Client: Which surface of the target does this nanobody cover?

Consultant: It covers a mixed patch on a glutathione S-transferase from the Terrabacteria group. Helices and loops present acidic side chains, backbone groups and aromatic rings, next to nonpolar residues from the strands.

Client: Here is the target sequence: MIFVHAVLRTEWESAMLNGVYKGPTLETEGFIHCSPIHKIVPVANDNFQGVHGLILLCIEASKVKAEVRWEDLYNEGSEYPHIYGELNFDAVVKTVAFEPNVDGGFSLPPELAEMQ

And here is the starting nanobody: EVQLVESGGGLVQPGRSLTLSCAASGFTFSTRDMGWYRQAPGKQRELVAAIIARRLRYADSVKGRFTISRDNAKNSIYLQMNSLRPEDTALYYCARLNPLFGGTPDVWGQGTQVTVSS

Structure prediction before any mutation:
Amino acid sequence: MIFVHAVLRTEWESAMLNGVYKGPTLETEGFIHCSPIHKIVPVANDNFQGVHGLILLCIEASKVKAEVRWEDLYNEGSEYPHIYGELNFDAVVKTVAFEPNVDGGFSLPPELAEMQ
Amino acid sequence: EVQLVESGGGLVQPGRSLTLSCAASGFTFSTRDMGWYRQAPGKQRELVAAIIARRLRYADSVKGRFTISRDNAKNSIYLQMNSLRPEDTALYYCARLNPLFGGTPDVWGQGTQVTVSS
Repeated sequence: MIFVHAVLRTEWESAMLNGVYKGPTLETEGFIHCSPIHKIVPVANDNFQGVHGLILLCIEASKVKAEVRWEDLYNEGSEYPHIYGELNFDAVVKTVAFEPNVDGGFSLPPELAEMQ
Repeated sequence: EVQLVESGGGLVQPGRSLTLSCAASGFTFSTRDMGWYRQAPGKQRELVAAIIARRLRYADSVKGRFTISRDNAKNSIYLQMNSLRPEDTALYYCARLNPLFGGTPDVWGQGTQVTVSS
């Protein structure tokens, strides 16, 4: 099963040079925020409006070494995958550019539509 | 239009209590992490308290004295401040947090002044 994580391209490139990906919230919140593919557009429209330079890490759940918990921490009626630890690079099977439309909202990249 | 409006600041004596309120509008409130920050004269703005999903966070200097809470029906967060000290004197800001940027604020209120003095 594939789920996704939005990150700035520059943060991902820095992580690749350093050999470790922690993401921006691992130390402050205790986990890496991830999303099922069908939820990434609503999440981005709510949280990333107008943000350029994003990529989506396409993550194979079975390859993740850290604990993955499916949680509904906000009681919205849907669970989201959270990675409780550093993300191993071999779990990332693809990266996809994720840029906002002209209006600042997002659309699902065509590459991800085939992965559902 | 996204807005955060703080209220409840004022002048109080040391040892007394004060409750700050923040009313939010223009976004889906119940699914956004929220926090209180403060800025004392000549200092940088610092986190006081945050609600991140169902978890509460506090700066060490306020633990046991301050309590953050939220009421999703009223689109509001609150800061109960007990046992106030002169060093709590600051402009207090409500903030909406964004997980993309490490849980740092993406929207600020205008602030409400709290002054603790004899």

How do they meet?

Consultant: The structures are modelled, so every effect on binding is a prediction rather than a measurement. Numbering runs sequentially along each chain, not by an antibody scheme.

In the binder's CDR1 loop, Arg32 hydrogen-bonds to the backbone of target Asp46, and Asp33 bonds to target Tyr74 while lying near the like charge of target Glu29. CDR2 rests against target Glu29, Leu73 and Tyr74. In CDR3, Asn98 bonds to the backbone of target Asn47, and Leu100 sits against target Phe48 and Leu54.

Client: What does the substitution S30R do?

Consultant: The ranking is essentially unchanged. Binder Ser30 in CDR1 only grazes target Tyr74, whereas arginine reaches the backbone of target Tyr74 and Asn75. Those hydrogen bonds may merely repay the cost of immobilizing a flexible side chain. The starting design remains the current lead.

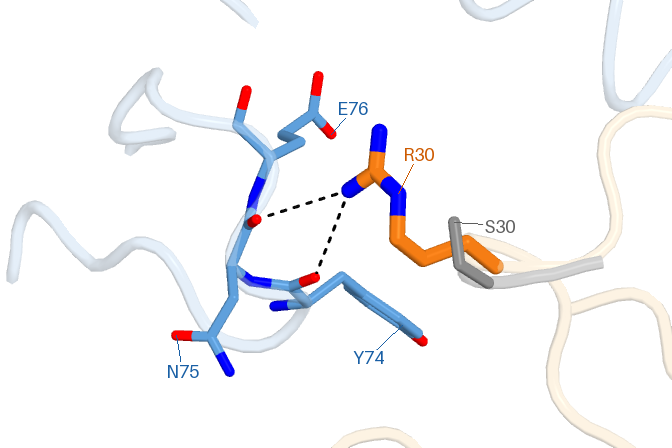
S30R beside target Tyr74, Asn75 and Glu76, with the old side chain gray, the new one orange and target residues blue. The close-ups each come from a single predicted structure, whose polar contacts are dashed; the text follows the consensus of the predictions, so the two can differ.

Client: And P99V, in CDR3?

Consultant: It ranks about the same, so proline stays. Binder Pro99 lightly brushes target Pro24, Thr25, Glu29, His33 and Asn47. Valine settles against target Thr25 and His33, but that closer fit apparently brings no net benefit.

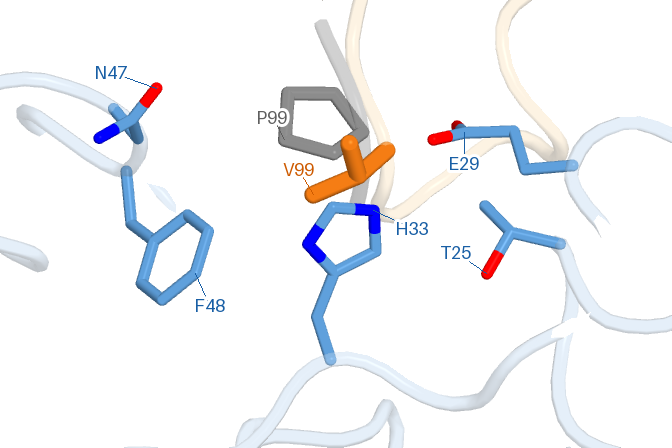
P99V with target Thr25, Glu29, His33 and Asn47.

Client: How does G102D fare?

Consultant: It ranks worse. Binder Gly102 in CDR3 skims target Pro24, Thr25 and Thr28, and with aspartate the binder cannot be placed reliably. There may be little room for a side chain, or the loop may need glycine's flexibility.

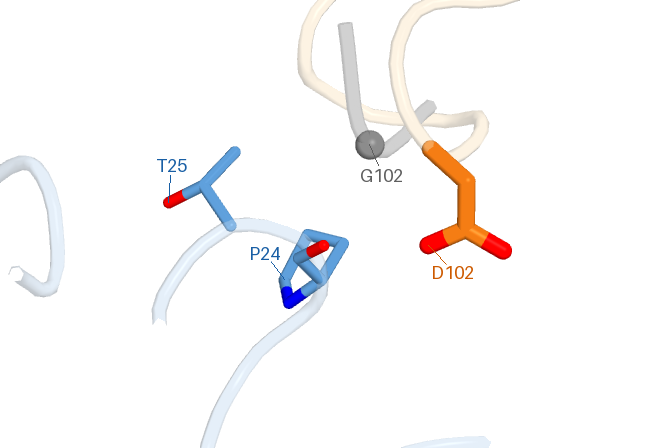
G102D near target Pro24 and Thr25.

Client: What about R32N?

Consultant: That is a predicted loss. Binder Arg32 bonds to the backbone of target Asp46, while the asparagine variant has no dependable pose. Asparagine can also donate hydrogen bonds, but it probably lacks the reach and positive charge that suit this acidic spot.

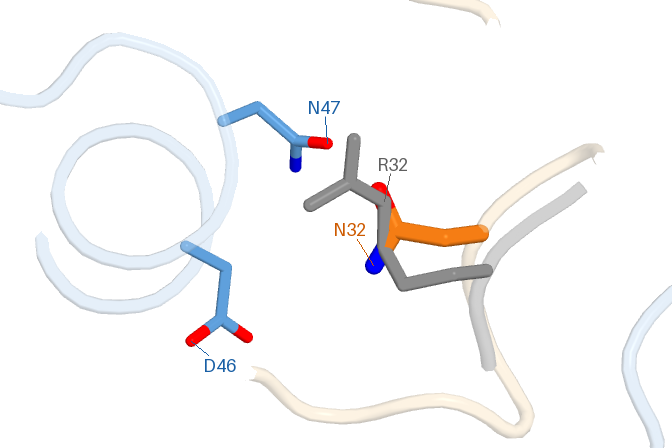
R32N with target Asp46 and Asn47.

Client: The next step is G103N.

Consultant: The modelled interface improves, and this becomes the current lead. Binder Gly103 in CDR3 hardly meets target Thr25, whereas asparagine hydrogen-bonds to target Glu29. An amide can donate to a carboxylate without adding negative charge, which plausibly explains the gain.

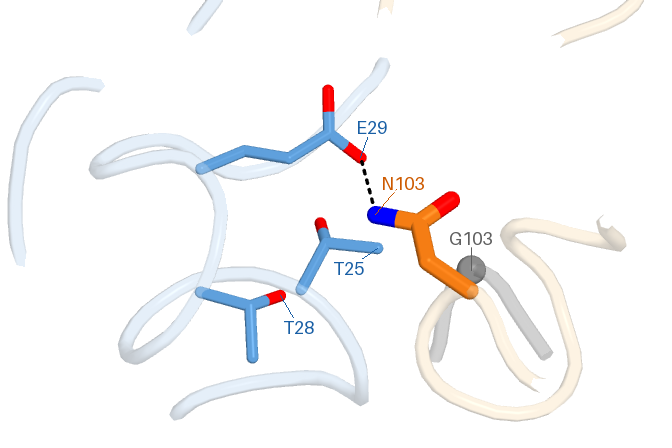
G103N with target Thr25, Thr28 and Glu29.

Client: What happens with R32H/G102L on that background?

Consultant: The pair is strongly disfavored by the calculation. In the current lead, binder Arg32 engages target Asn47 as well as the Asp46 backbone, and binder Gly102 brushes target Pro24 and Thr25. The variant's placement is too uncertain to read contacts from, and the effects of the two substitutions cannot be separated.

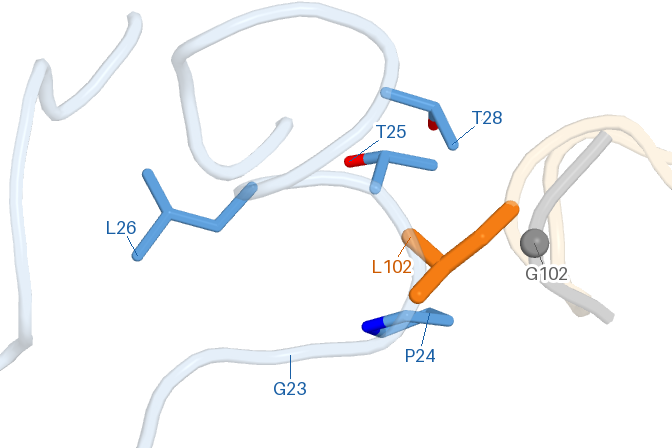
G102L, with the variant laid onto the earlier design's pose, near target Pro24, Thr25 and Thr28.

Client: And G102V alone?

Consultant: It ranks far worse. Glycine's light contact with target Pro24 and Thr25 gives way to a complex with no trustworthy arrangement. Since both an acidic and a nonpolar residue lose here, bulk or backbone geometry looks more important than charge.

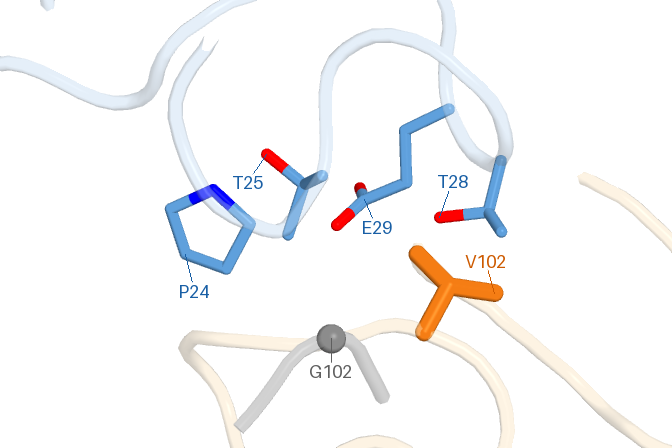
G102V, overlaid on the earlier design's pose, with target Pro24, Thr25, Thr28 and Glu29.

Client: What does T31L do in CDR1?

Consultant: Predicted binding is much weaker. Binder Thr31 lies at the fringe of target Asp46, Tyr74 and Glu76, and with leucine no convincing pose emerges. The longer side chain may not fit, though threonine's faint contacts do not explain so large a loss.

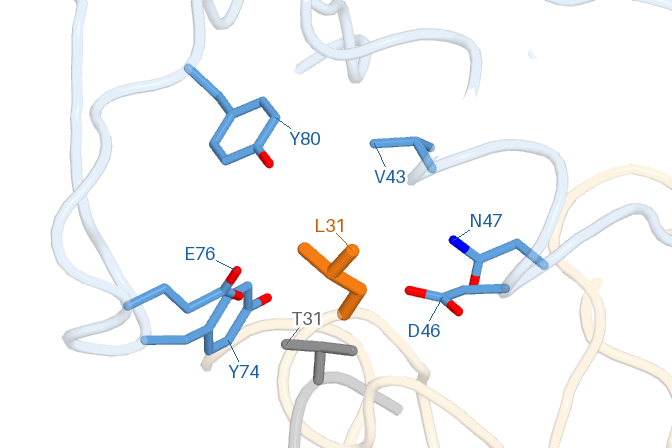
T31L among target Asp46, Asn47, Tyr74 and Glu76.

Client: How about P99R?

Consultant: It brings a large predicted gain and joins Asn103 in the current lead. Proline's glancing contacts give way to arginine lying against target His33. Elsewhere, binder Thr28 now meets target Asp46 and binder Phe101 meets target Leu8, although binder Arg32 loses its hydrogen bond to target Asn47.

Valine also reaches target His33 without benefit, so that contact alone is an unlikely explanation. Positive charge near an acidic surface, or a resettling of the loop, may contribute.

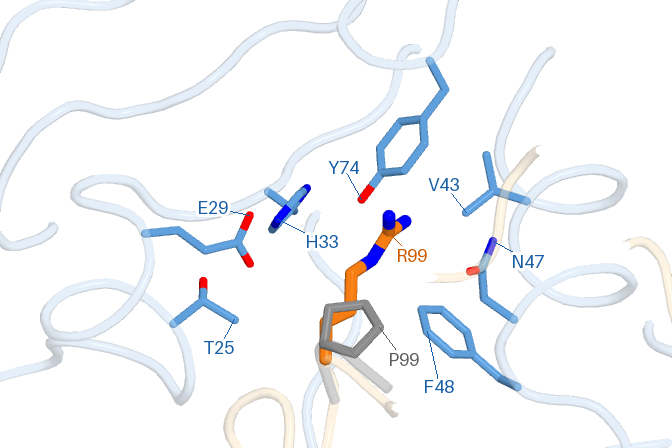
P99R with target Thr25, Glu29, His33, Asn47 and Tyr74.

Client: Next is T28H, in the binder's CDR1.

Consultant: This is favored by the calculation and is carried forward. Threonine simply rests against target Asp46, while histidine keeps that contact and adds a hydrogen bond. Its ring nitrogen probably reaches the carboxylate more easily than threonine's short hydroxyl does.

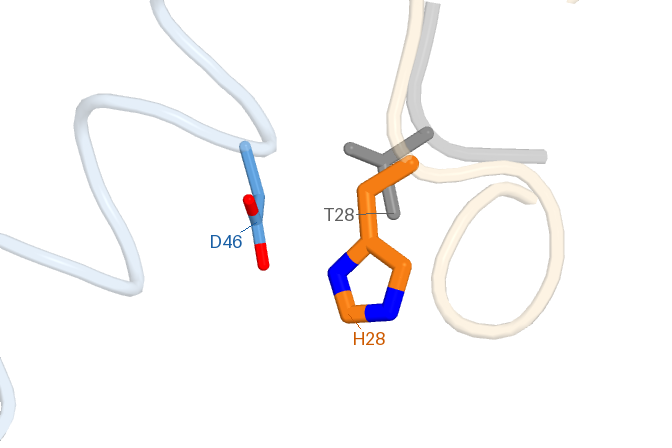
T28H beside target Asp46.

Client: What comes of G102R?

Consultant: The result is a large predicted loss. Binder Gly102 just grazes target Pro24, and the arginine variant finds no reliable placement. Even positive charge does not help, which strengthens the inference that this position needs glycine.

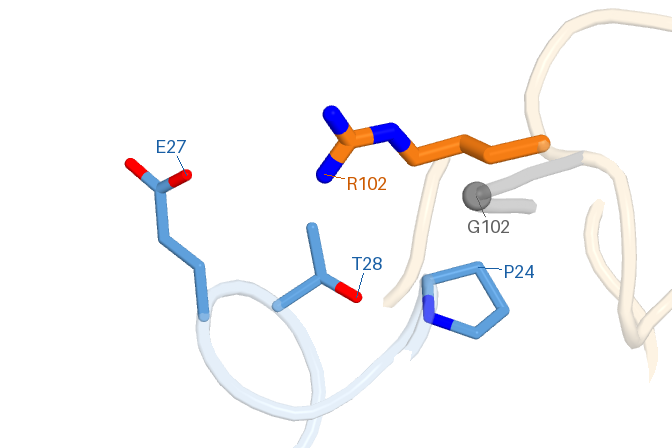
G102R near target Pro24, Glu27 and Thr28.

Client: And I52F/R55I, in CDR2?

Consultant: The modelled interface deteriorates sharply. Phenylalanine at binder position 52 lies against target Glu29, as isoleucine does. At position 55, arginine's hydrogen bond to that glutamate's backbone is replaced by simple packing. Binder Arg54 also loses its bonds to the backbone of target Asp72 and Leu73, and binder Asp33 no longer presses against target Tyr74. Nonpolar bulk around a carboxylate seems a poor trade, but neither substitution is isolated.

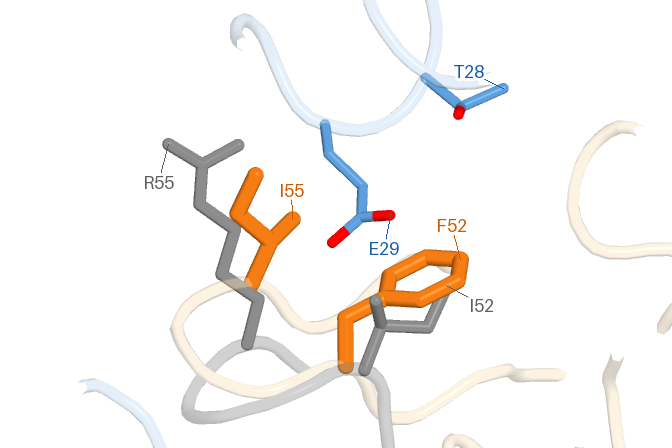
I52F/R55I with target Thr28 and Glu29.

Client: What about N98Y?

Consultant: It ranks much worse. Binder Asn98 bonds to the backbone of target Asn47, and with tyrosine the docking becomes uncertain. A compact amide probably suits this close approach, whereas tyrosine holds its donor at the far end of a large ring.

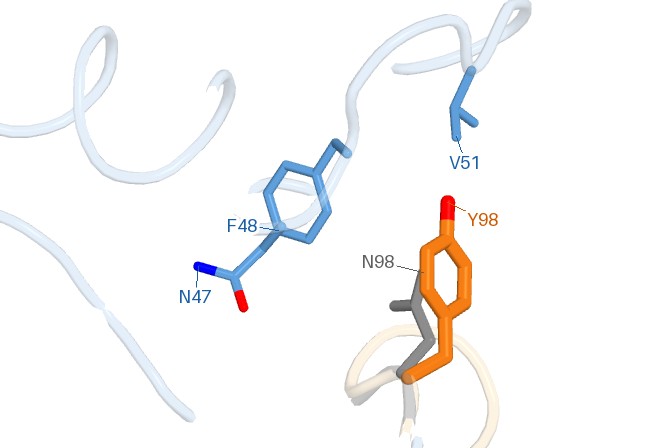
N98Y with target Asn47, Phe48 and Val51.

Client: The next step is H28V/R99S.

Consultant: Predicted binding is far weaker. Valine cannot make histidine's hydrogen bond and scarcely reaches target Asp46. Serine only brushes target His33 and its surroundings, and binder Phe101 comes away from target Leu8. New contacts from binder Thr31 and Arg54 do not compensate. Both substitutions remove side chains favored earlier, though their shares of the loss are unknown.

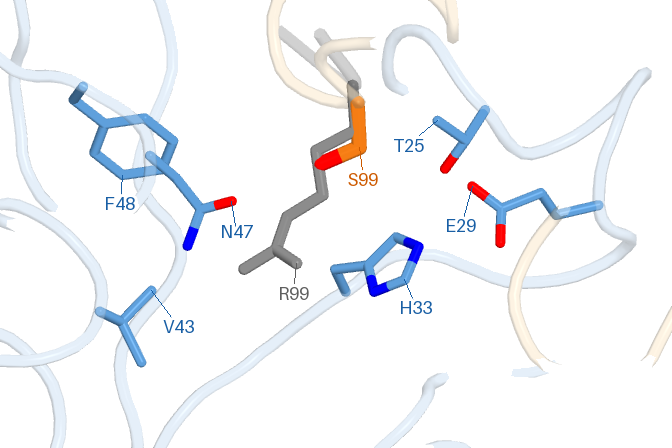
R99S with target Thr25, Glu29, His33 and Asn47.

Client: How does R32L/I52F compare?

Consultant: It is heavily disfavored by the calculation. Leucine keeps arginine's contact with target Asn47 but cannot bond to the Asp46 backbone, while binder position 52 still rests on target Glu29. Binder His28 swaps its side-chain bond to target Asp46 for one from its own backbone. Binder Arg55 gains contacts, but Arg54 lets go of the backbone of target Asp72 and Leu73. That also happens in the other I52F variant, hinting that the ring disturbs CDR2.

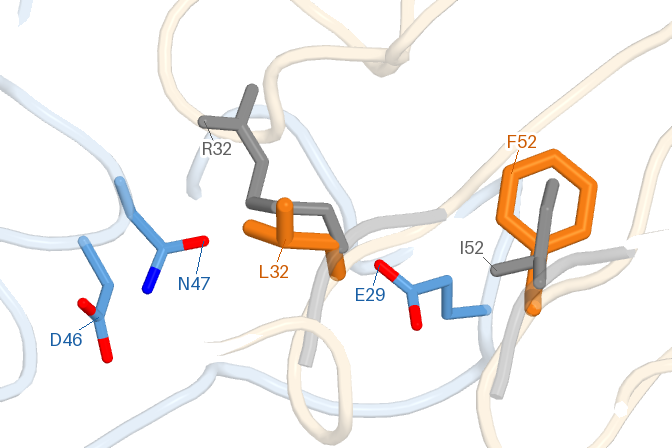
R32L/I52F with target Glu29, Asp46 and Asn47.

Client: And R32G/F101M?

Consultant: This pair ranks far worse. Glycine gives up arginine's hold on target Asp46 and Asn47. Methionine in CDR3 merely skims target Pro24, whereas phenylalanine sits against target Leu8. Binder His28 and Asn98 lose their hydrogen bonds too, despite gains at binder Thr31, Arg54 and Arg99. The damage appears to spread beyond the substituted positions and cannot be assigned to either.

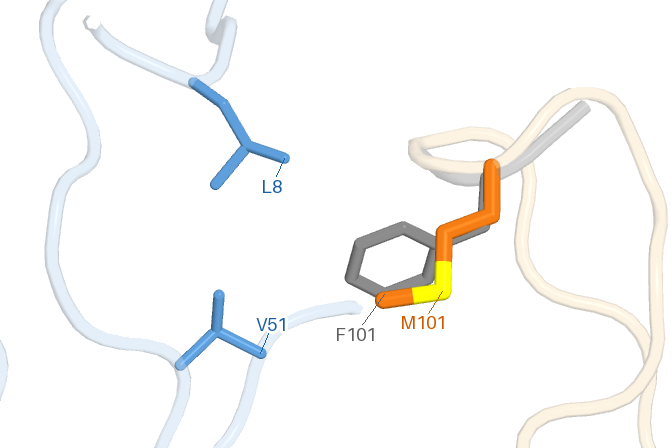
F101M near target Leu8 and Val51.

Client: What does R32Y do by itself?

Consultant: It gives a large predicted loss. Locally it looks reasonable: tyrosine keeps arginine's contacts with target Asp46 and Asn47 and adds a bond to the Asn47 backbone, while binder Thr31 and Asn103 gain contacts. However, binder His28 loses its bond to target Asp46, and binder Asn98 loses its bond to the target Asn47 backbone. Tyrosine may displace its neighbors, and it also removes a positive charge beside an acidic residue.

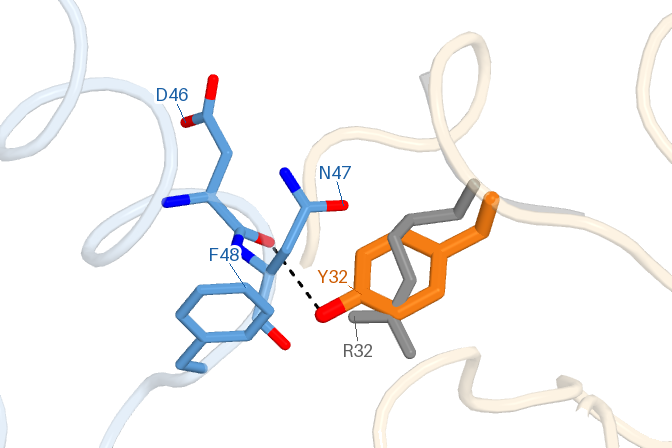
R32Y with target Asp46, Asn47 and Phe48.

Client: What about T31V/R57H?

Consultant: It ranks better, and both substitutions enter the current lead. Valine rests against target Asp46, which threonine only grazes. In CDR2, histidine has no lasting contact, giving up arginine's packing and backbone hydrogen bond at target Thr28. Binder Arg54 gains a bond to target Asn75. Valine is close to threonine in shape, so it may fit where leucine does not, but the gain belongs to the pair.

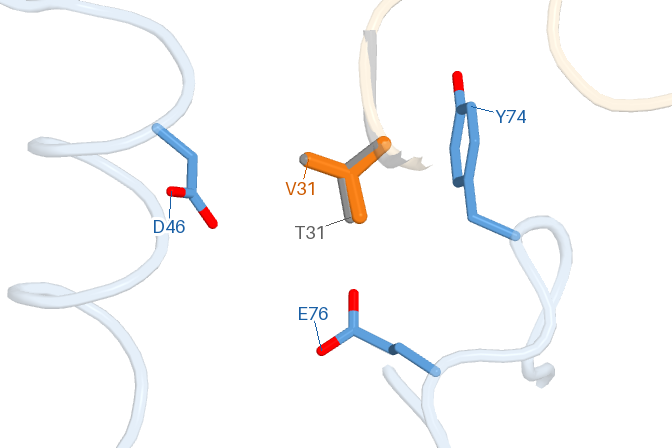
T31V with target Asp46, Tyr74 and Glu76.

Client: And L100F?

Consultant: The modelled interface deteriorates, so leucine stays. Binder Leu100 nestles among target Phe48, Val51 and Leu54. Phenylalanine keeps target Phe48 but exchanges the others for His33, Val43 and Asn47. Binder Arg32 trades packing for a hydrogen bond at target Asn47, binder Arg99 gains target Tyr74, and binder Arg54 loses target Asn75. Leaving the nonpolar cluster probably costs more than the new contacts return.

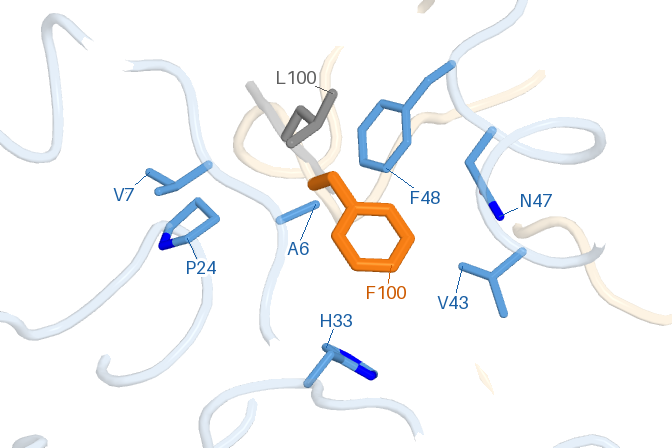
L100F with target His33, Val43, Asn47 and Phe48.

Client: Which design is best overall?

Consultant: The one carrying T28H/T31V/R57H/P99R/G103N. It ranks far better than the start, and its interface is predicted with confidence.

Its sequence is: EVQLVESGGGLVQPGRSLTLSCAASGFHFSVRDMGWYRQAPGKQRELVAAIIARRLHYADSVKGRFTISRDNAKNSIYLQMNSLRPEDTALYYCARLNRLFGNTPDVWGQGTQVTVSS

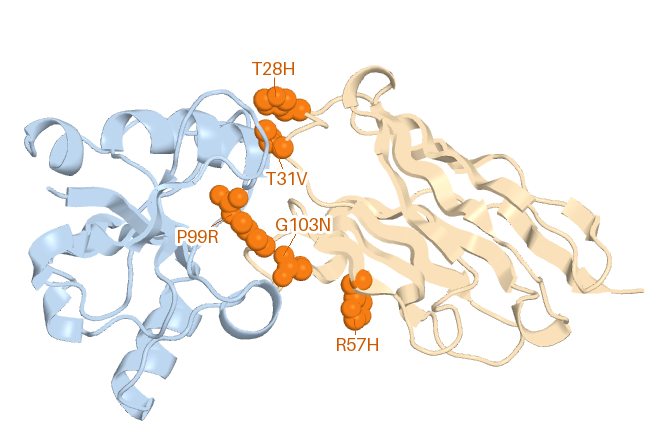
The whole final complex, with the target pale blue, the binder pale orange and side chains that differ from the start as orange spheres.

Client: So what does this target want from a binder?

Consultant: The predictions favor hydrogen-bond donors facing its acidic residues and exposed backbone. Binder His28, Arg32 and Asn98 hold target Asp46 and Asn47, with compact binder Val31 alongside. Binder Asn103 bonds to target Thr28 and Glu29, where binder Ile52 also rests against the glutamate. Binder Asp33, Ala53 and Arg54 engage the target loop from Asp72 to Asn75.

In CDR3, they favor arginine at 99 against target His33, leucine at 100 among target Phe48, Val51 and Leu54, and glycine at 102. Binder Phe101 covers target Leu8, though its contribution is never isolated.

They disfavor replacing binder Arg32, adding a side chain at 102, and introducing leucine at 31, tyrosine at 98 or phenylalanine at 100. Extra nonpolar bulk beside target Glu29 also looks unfavorable, on the evidence of paired substitutions only. A new contact is not enough for a predicted gain, so judge each one together with the neighboring contacts it displaces.